A valine in a helix is the most distinctive residue of this site, offering a binder both a hydrophobic side chain and a backbone open to hydrogen bonding. It belongs to the target, a YbaK/aminoacyl-tRNA synthetase-associated domain-containing protein from Bacillota.

Target sequence: MEELRILLNNSAVDFEILPNEKPILSVNDALGVYEICETAPTIIIKSEKGYFALLLSGDRDRIDFKQIKKILQCKNVRMASAEEVSEASGFEAGSVPLVGHHLPCVLDQHLLNYPYVYGGVGDANFTLKINPRDLIKVNDIVAEID

Starting minibinder, 64 residues: MRPYTVLAKTEENAELGKDALEENGALVEVKYKGGIYHVDFIAPEKNFFFLYDTLKFLGFRVLV

Predicted structure:
Amino acid sequence: MEELRILLNNSAVDFEILPNEKPILSVNDALGVYEICETAPTIIIKSEKGYFALLLSGDRDRIDFKQIKKILQCKNVRMASAEEVSEASGFEAGSVPLVGHHLPCVLDQHLLNYPYVYGGVGDANFTLKINPRDLIKVNDIVAEID
Amino acid sequence: MRPYTVLAKTEENAELGKDALEENGALVEVKYKGGIYHVDFIAPEKNFFFLYDTLKFLGFRVLV
Repeated sequence: MEELRILLNNSAVDFEILPNEKPILSVNDALGVYEICETAPTIIIKSEKGYFALLLSGDRDRIDFKQIKKILQCKNVRMASAEEVSEASGFEAGSVPLVGHHLPCVLDQHLLNYPYVYGGVGDANFTLKINPRDLIKVNDIVAEID
Repeated sequence: MRPYTVLAKTEENAELGKDALEENGALVEVKYKGGIYHVDFIAPEKNFFFLYDTLKFLGFRVLV
């Protein structure tokens, strides 16, 4: 957590770290706490080119793997398992932060519709509130989806 | 450990759900019933939150 604060402060991003009354481990846990369309879950996928982090709107119904394959120029893409999430990101599944996993990212453009989005920090007891336009300053955004 | 169910309209989607669940240590049984595929699974409760998001973003709804 301290390393995340230092990174975000040094990058001149518009953020706030908020405590949760109850742990948030899934999009479903955010119901009644945040508007689902303003949540930003981080979903890890595995390809033949390695792991990628999808920074998604919580309101997205499903991932279009055909679109992901095209945009990343990959032949094989699937959801990472819980063990693979830990190996790839260094964080437990359900607690993958929006920032600090050091993975190449795909940004869901729906997040850009809001002044702030709410995502993980690596600890289920806290939430990162961040201007989604600042995510490019602190993540390796290699592609975007609409 | 409790049984859970997701529904799939096609065999391809049922296999997608089954594969994702098995990759995460679930015990899975697929049944075709009433024109739809029932993907029944049992998993440790501690994994359920992650499985919920995995199935959500694959386009499923979890039934109890």

All structures and effects on binding described here were computed, not measured.

In the starting model, the binder's second helix supplied most of the interface, from F49 to L58, and ran past that valine, target V27. From the first helix, binder E23 formed a salt bridge with target R78, and binder N24 met target S81 and A82.

## Variant 1: Y52->K

The Y52->K variant showed improved predicted binding to the target. Binder Y52, in the second helix, had rested against target N28, whereas the lysine only grazed it. That lighter contact did not explain the gain. The variant became the current lead.

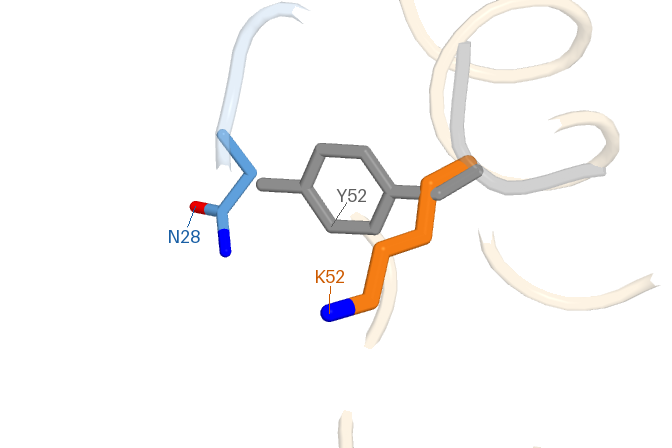
Y52->K beside target N28, with the old side chain in gray, the new one in orange and the target in blue. Throughout, dashed lines are the polar contacts of just the one model drawn; a bond that most other predictions lack is treated as absent in the text.

## Variant 2: F49->P

The F49->P variant was predicted to gain affinity. Early in the second helix, the phenylalanine had contacted target L25 and D29, and proline kept only L25. Proline often suits the first turn of a helix, and removing a bulky ring from beside an aspartate may also have helped. P49 joined K52 in the current lead.

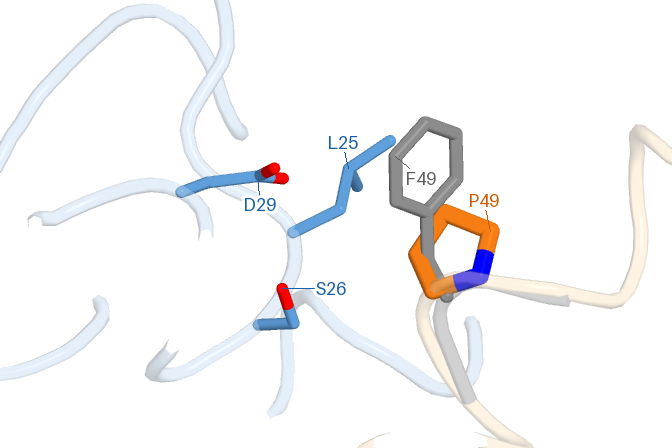
F49->P with target L25, S26 and D29.

## Variant 3: N24->F

Variant N24->F was computed to be strongly affinity-lowering. The first-helix asparagine had lain against target S81 and hydrogen-bonded to the backbone of A82, while phenylalanine merely brushed both. A ring cannot replace the amide's hydrogen bond, which probably accounted for the loss. Binder E23 regained its salt bridge to target R78, absent in the current lead, but this did not compensate.

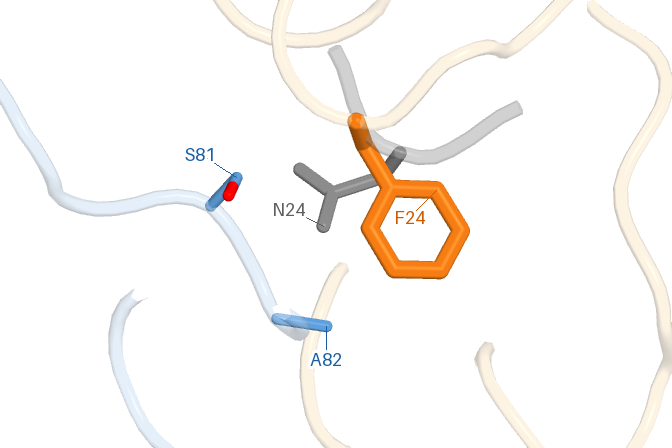
N24->F with target S81 and A82.

## Variant 4: G59->Y

For G59->Y, the predicted verdict was a severely impaired binder. The glycine, in the loop after the second helix, had scarcely reached target D61 and R62. Tyrosine made fuller contact with both, but binder F57 lost target V27. A large residue in this loop may have disturbed the seating of the adjoining helix.

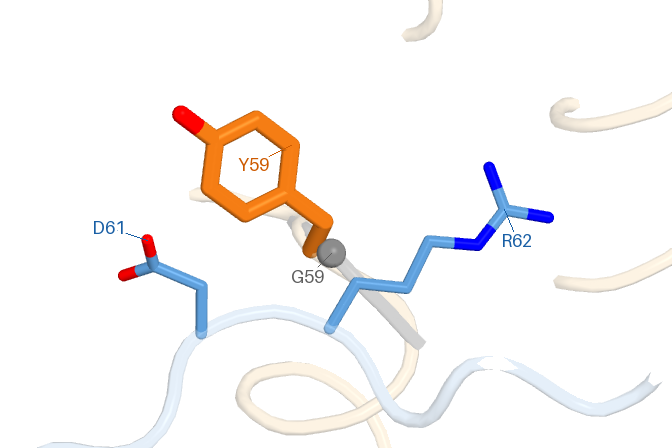
G59->Y with target D61 and R62.

## Variant 5: F57->M

The F57->M variant showed greatly reduced binding in the model. Late in the second helix, F57 had filled a pocket formed by target V27, P41, I43, L56, R60 and I63. Methionine kept the main-chain hydrogen bond with I63 but lay against only I63 and M79, and binder K56 lost target V27. A flexible chain apparently could not fill the space as the ring had.

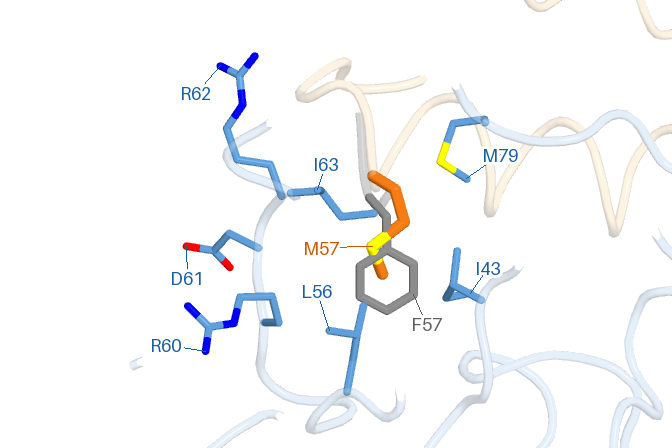
F57->M among target residues including I43, L56, I63 and M79.

## Variant 6: F50->A

The F50->A variant was expected to lose much of its affinity. Binder F50, in the second helix, had covered target S81, A82, V85 and A93. With alanine, the binder could not be placed reliably on the target. A methyl group was presumably too small to cover this largely nonpolar patch.

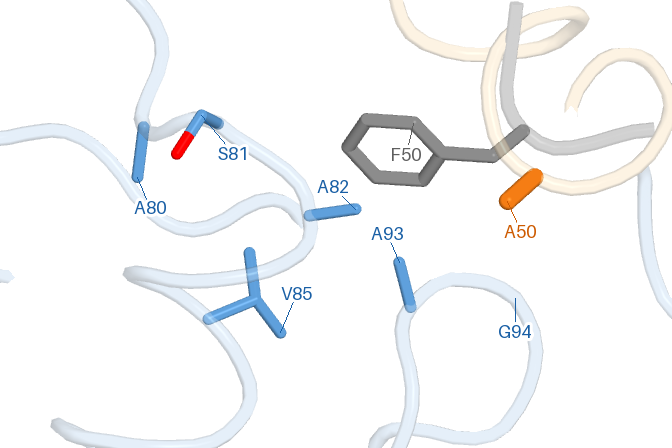
F50->A with target residues including S81, A82, V85 and A93.

## Variant 7: F50->Q

Variant F50->Q was classed as affinity-lowering in the prediction. Glutamine retained target S81, A82 and A93 and added a hydrogen bond to the backbone of A80, but lost V85. Its length and the new bond may explain why it cost less than alanine while still falling short of the aromatic ring.

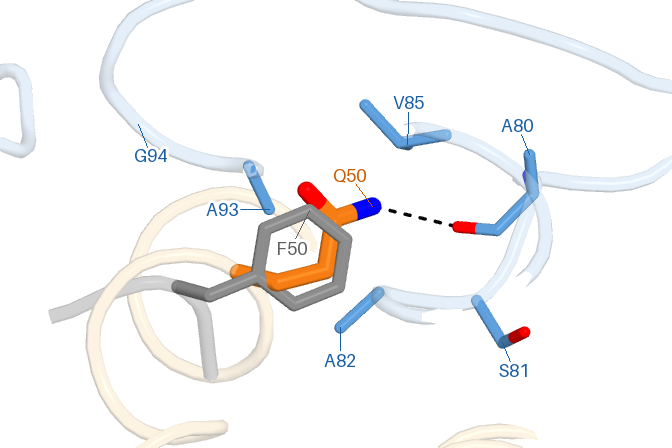
F50->Q with target residues including A80, A82, V85 and A93.

## Variant 8: F50->W + T54->K

The computed verdict on F50->W + T54->K was a badly impaired binder. In the current lead, F50 covered the patch around target A82, and T54, a helical turn later, touched target M79. The variant had no dependable bound arrangement. Tryptophan may have been too large, or lysine unwelcome beside methionine, but the two effects could not be separated.

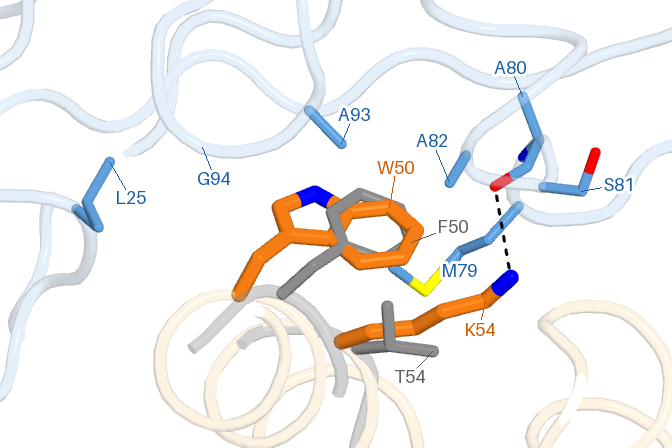
F50->W + T54->K with target residues including L25, M79, A82 and A93.

## Variant 9: L58->Y

The L58->Y variant showed essentially unchanged predicted binding. At the end of the second helix, tyrosine preserved leucine's contacts with target F65 and M79 and its backbone hydrogen bond to R62, and added a bond to the M79 backbone. Binder E23 also paired with target R78, and binder F57 reached M79. The position seemed to have room for a ring, but the extra contacts brought no clear benefit, so L58 stayed.

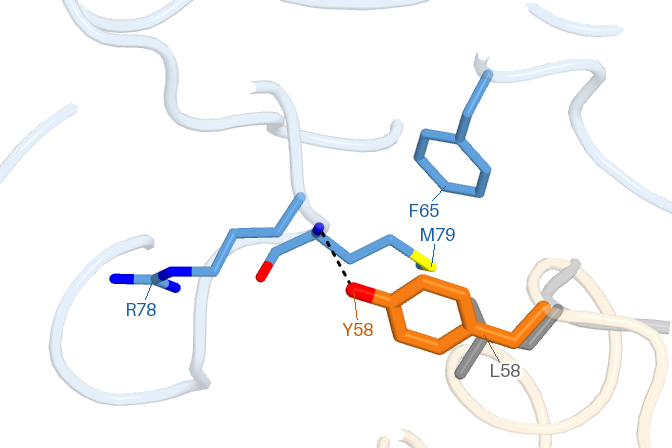
L58->Y with target F65, R78 and M79.

## Variant 10: F50->V + L63->Q

The F50->V + L63->Q variant was predicted to suffer a large loss of affinity. Valine held target A82 and A93 but gave up S81 and V85, while binder E23 gained the salt bridge to target R78. Binder loop position 63 had no consistent target contact with either side chain. Reduced coverage at position 50 fitted the earlier results, although an indirect cost from Q63 could not be excluded.

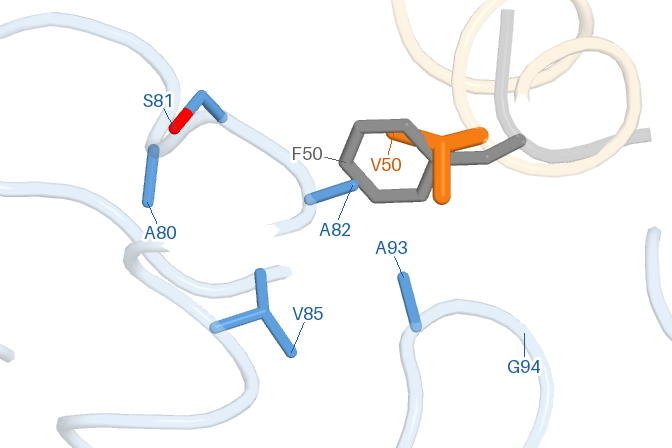
F50->V with target residues including S81, A82, V85 and A93.

## Variant 11: F57->V

Variant F57->V was modelled as sharply affinity-lowering. Valine kept the main-chain bond with target I63 and contacted I43, I63 and M79, but no longer reached V27, P41, L56 or R60. Binder K56 also parted from target V27. As with methionine, hydrophobicity seemed insufficient without the ring's size and shape.

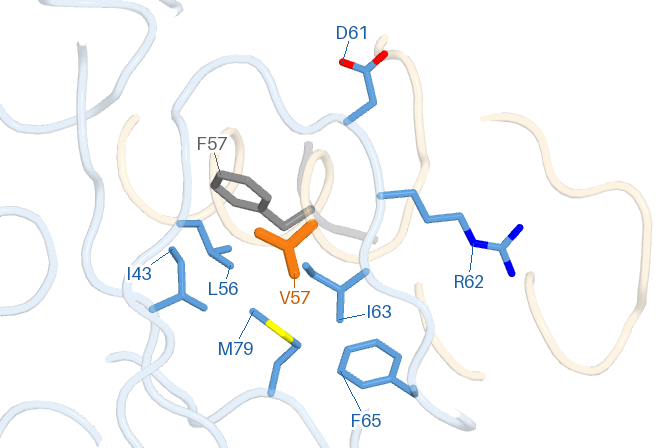
F57->V among target residues including I43, L56, I63 and M79.

## Variant 12: D53->E

For D53->E, the prediction was a heavily impaired binder. Midway along the second helix, aspartate had nestled against target S26 and V27 and hydrogen-bonded to the V27 backbone. Glutamate kept that bond and S26, but not the packing against V27. Binder P49 lost target L25, and binder K56 and F57 both lost V27. With the charge unchanged, the extra methylene probably pushed the helix away from this edge of the site.

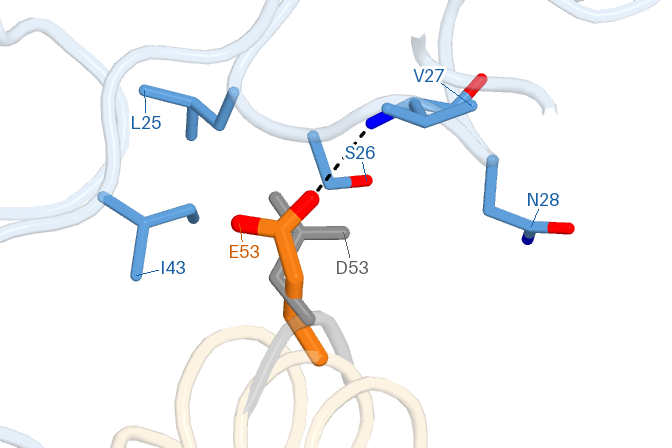
D53->E with target L25, S26, V27, N28 and I43.

## Variant 13: P49->W

The P49->W variant showed much weaker computed binding. Tryptophan contacted target N28 instead of L25, and binder K56 and F57 both came away from target V27. Together with the earlier gain on replacing phenylalanine, this suggested that large aromatics fitted poorly at this end of the helix.

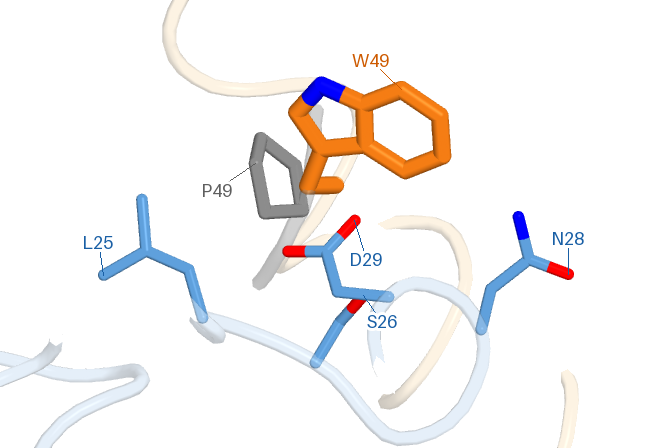
P49->W with target L25, S26, N28 and D29.

## Variant 14: D53->I

The D53->I variant was expected to lose affinity. Isoleucine gave up target S26 and V27, including the backbone hydrogen bond, and only skimmed I43. Binder P49 lost target L25, binder K56 lost V27 and its bond to the R60 backbone, and binder F57 gained M79. A short polar side chain seemed to fit best, though the contacts did not explain why isoleucine cost less than glutamate.

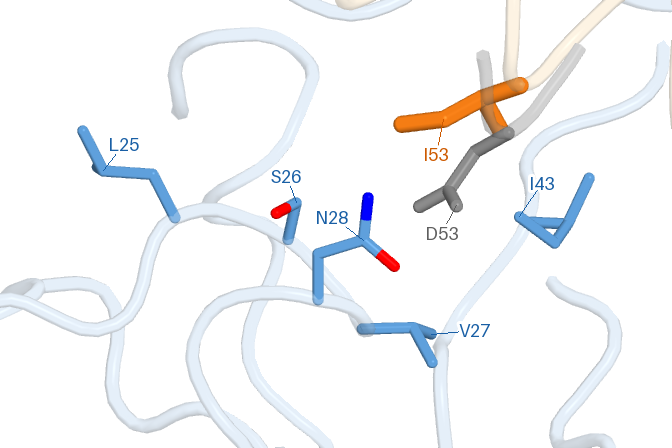
D53->I with target L25, S26, V27, N28 and I43.

## Variant 15: E23->F + F57->L

Variant E23->F + F57->L was predicted to be strongly affinity-lowering. Binder position 23 traded a faint contact with target S81 for packing against R78. Leucine at 57 kept the main-chain bond but, like valine, contacted only target I43, I63 and M79. Binder P49 lost target L25, and binder D53 lost S26 and its bond to V27. The missing ring at 57 was a plausible cause, but neither mutation was tested alone.

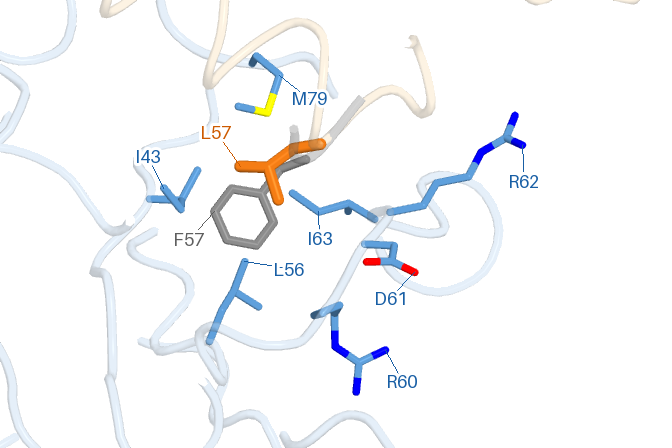
F57->L among target residues including I43, L56, I63 and M79.

## Variant 16: E23->D + K52->Y

The modelled verdict on E23->D + K52->Y was an improved binder. Aspartate at 23 lightly touched target R78 and S81, where glutamate had grazed only S81, and the restored tyrosine again rested on target N28. Neither mutation could be credited alone, especially as lysine had been preferred at 52 in the starting background. Both were carried forward with P49 as the current lead.

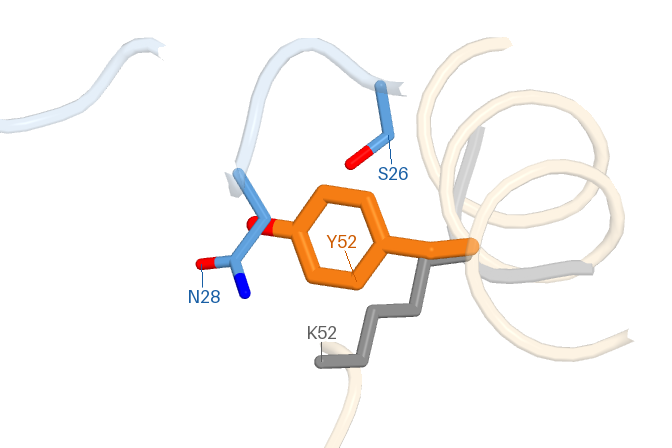
K52->Y with target S26 and N28.

## Variant 17: N13->E + L58->Q

The N13->E + L58->Q variant showed reduced predicted binding. Binder position 13, in the first helix, remained at the fringe of target R62, and glutamine at 58 still met target F65 and M79. These unchanged contacts did not explain the decline. A polar amide may have suited those nonpolar partners less than leucine or tyrosine did, but the new charge at 13 could also have contributed.

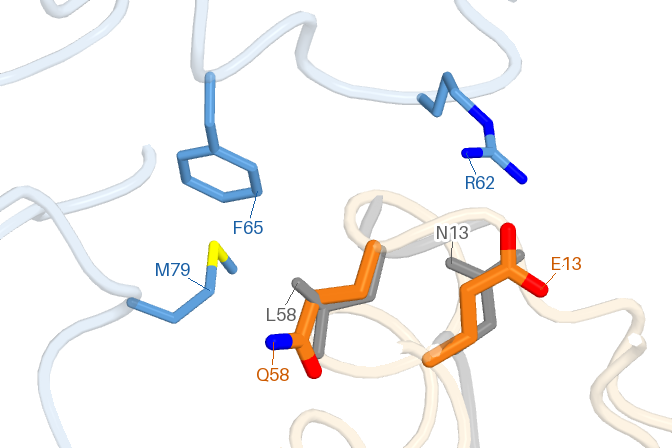
N13->E + L58->Q with target R62, F65 and M79.

## Variant 18: V6->A

The V6->A variant was predicted to gain a great deal of affinity. Position 6 lay in the binder's first strand and made no lasting target contact before or after, but binder Y52 now also reached target V27. The smaller side chain may have altered the binder's own packing and let the second helix settle differently, although the contacts did not establish this. The variant became the current lead.

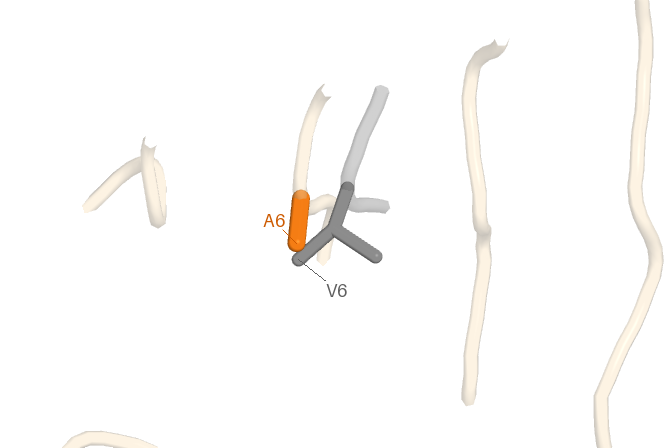
V6->A, with no target residue close enough to be drawn.

## Variant 19: F50->L + F57->P

Variant F50->L + F57->P was computed to be severely affinity-lowering. It removed both the ring over target A82 and V85 and the ring in the pocket by target I43 and I63, and no trustworthy complex emerged. Proline late in a helix could also have distorted the backbone. Either mutation might have been enough, and neither was kept.

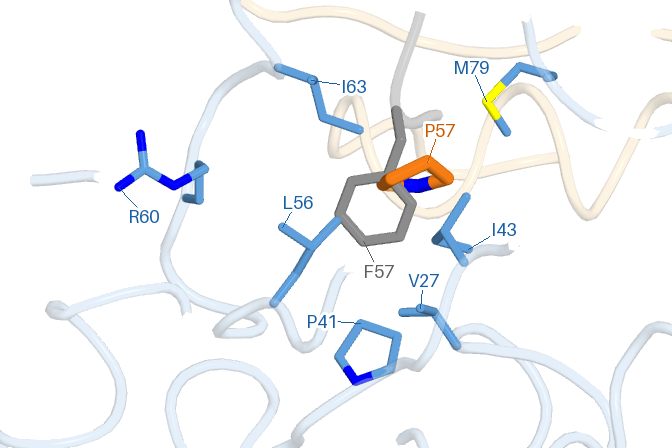
F57->P among target residues including V27, P41, I43 and I63.

## The final design and what the target favored

The best design overall was variant 18, which differed from the start by V6->A + E23->D + F49->P, with tyrosine back at 52. Its predicted binding was far better than that of the start, and its interface was modelled with confidence.

Final sequence: MRPYTALAKTEENAELGKDALEDNGALVEVKYKGGIYHVDFIAPEKNFPFLYDTLKFLGFRVLV

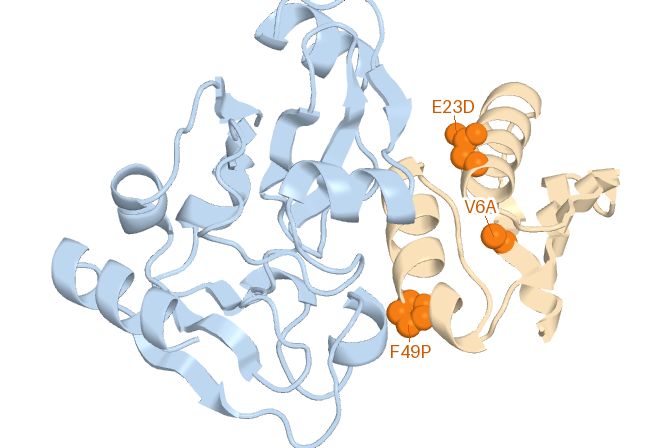
The final complex, with the target in pale blue, the binder in pale orange and the side chains that differ from the start as orange spheres.

The predictions favored a second helix anchored by two phenylalanines: F50 over target S81, A82, V85 and A93, and F57 in the pocket of target V27, P41, I43, L56, R60 and I63. Between them, they favored a short aspartate at 53, bonded to the target V27 backbone. Binder N24 supplied another backbone bond, to target A82. Binder K56 bonded to the backbone of target G58 and R60, and binder T54 met target M79, though neither was varied alone.

Around this core, the models preferred proline at 49 and alanine at 6, and accepted leucine or tyrosine at 58 against target F65 and M79. D23 and Y52 were supported only as a pair. The predictions argued against replacing either anchoring ring, lengthening D53 or making it nonpolar, and placing bulky aromatics at 24, 49 or 59. Added contacts did not reliably improve predicted binding, whereas losing contact with target V27 repeatedly accompanied its decline.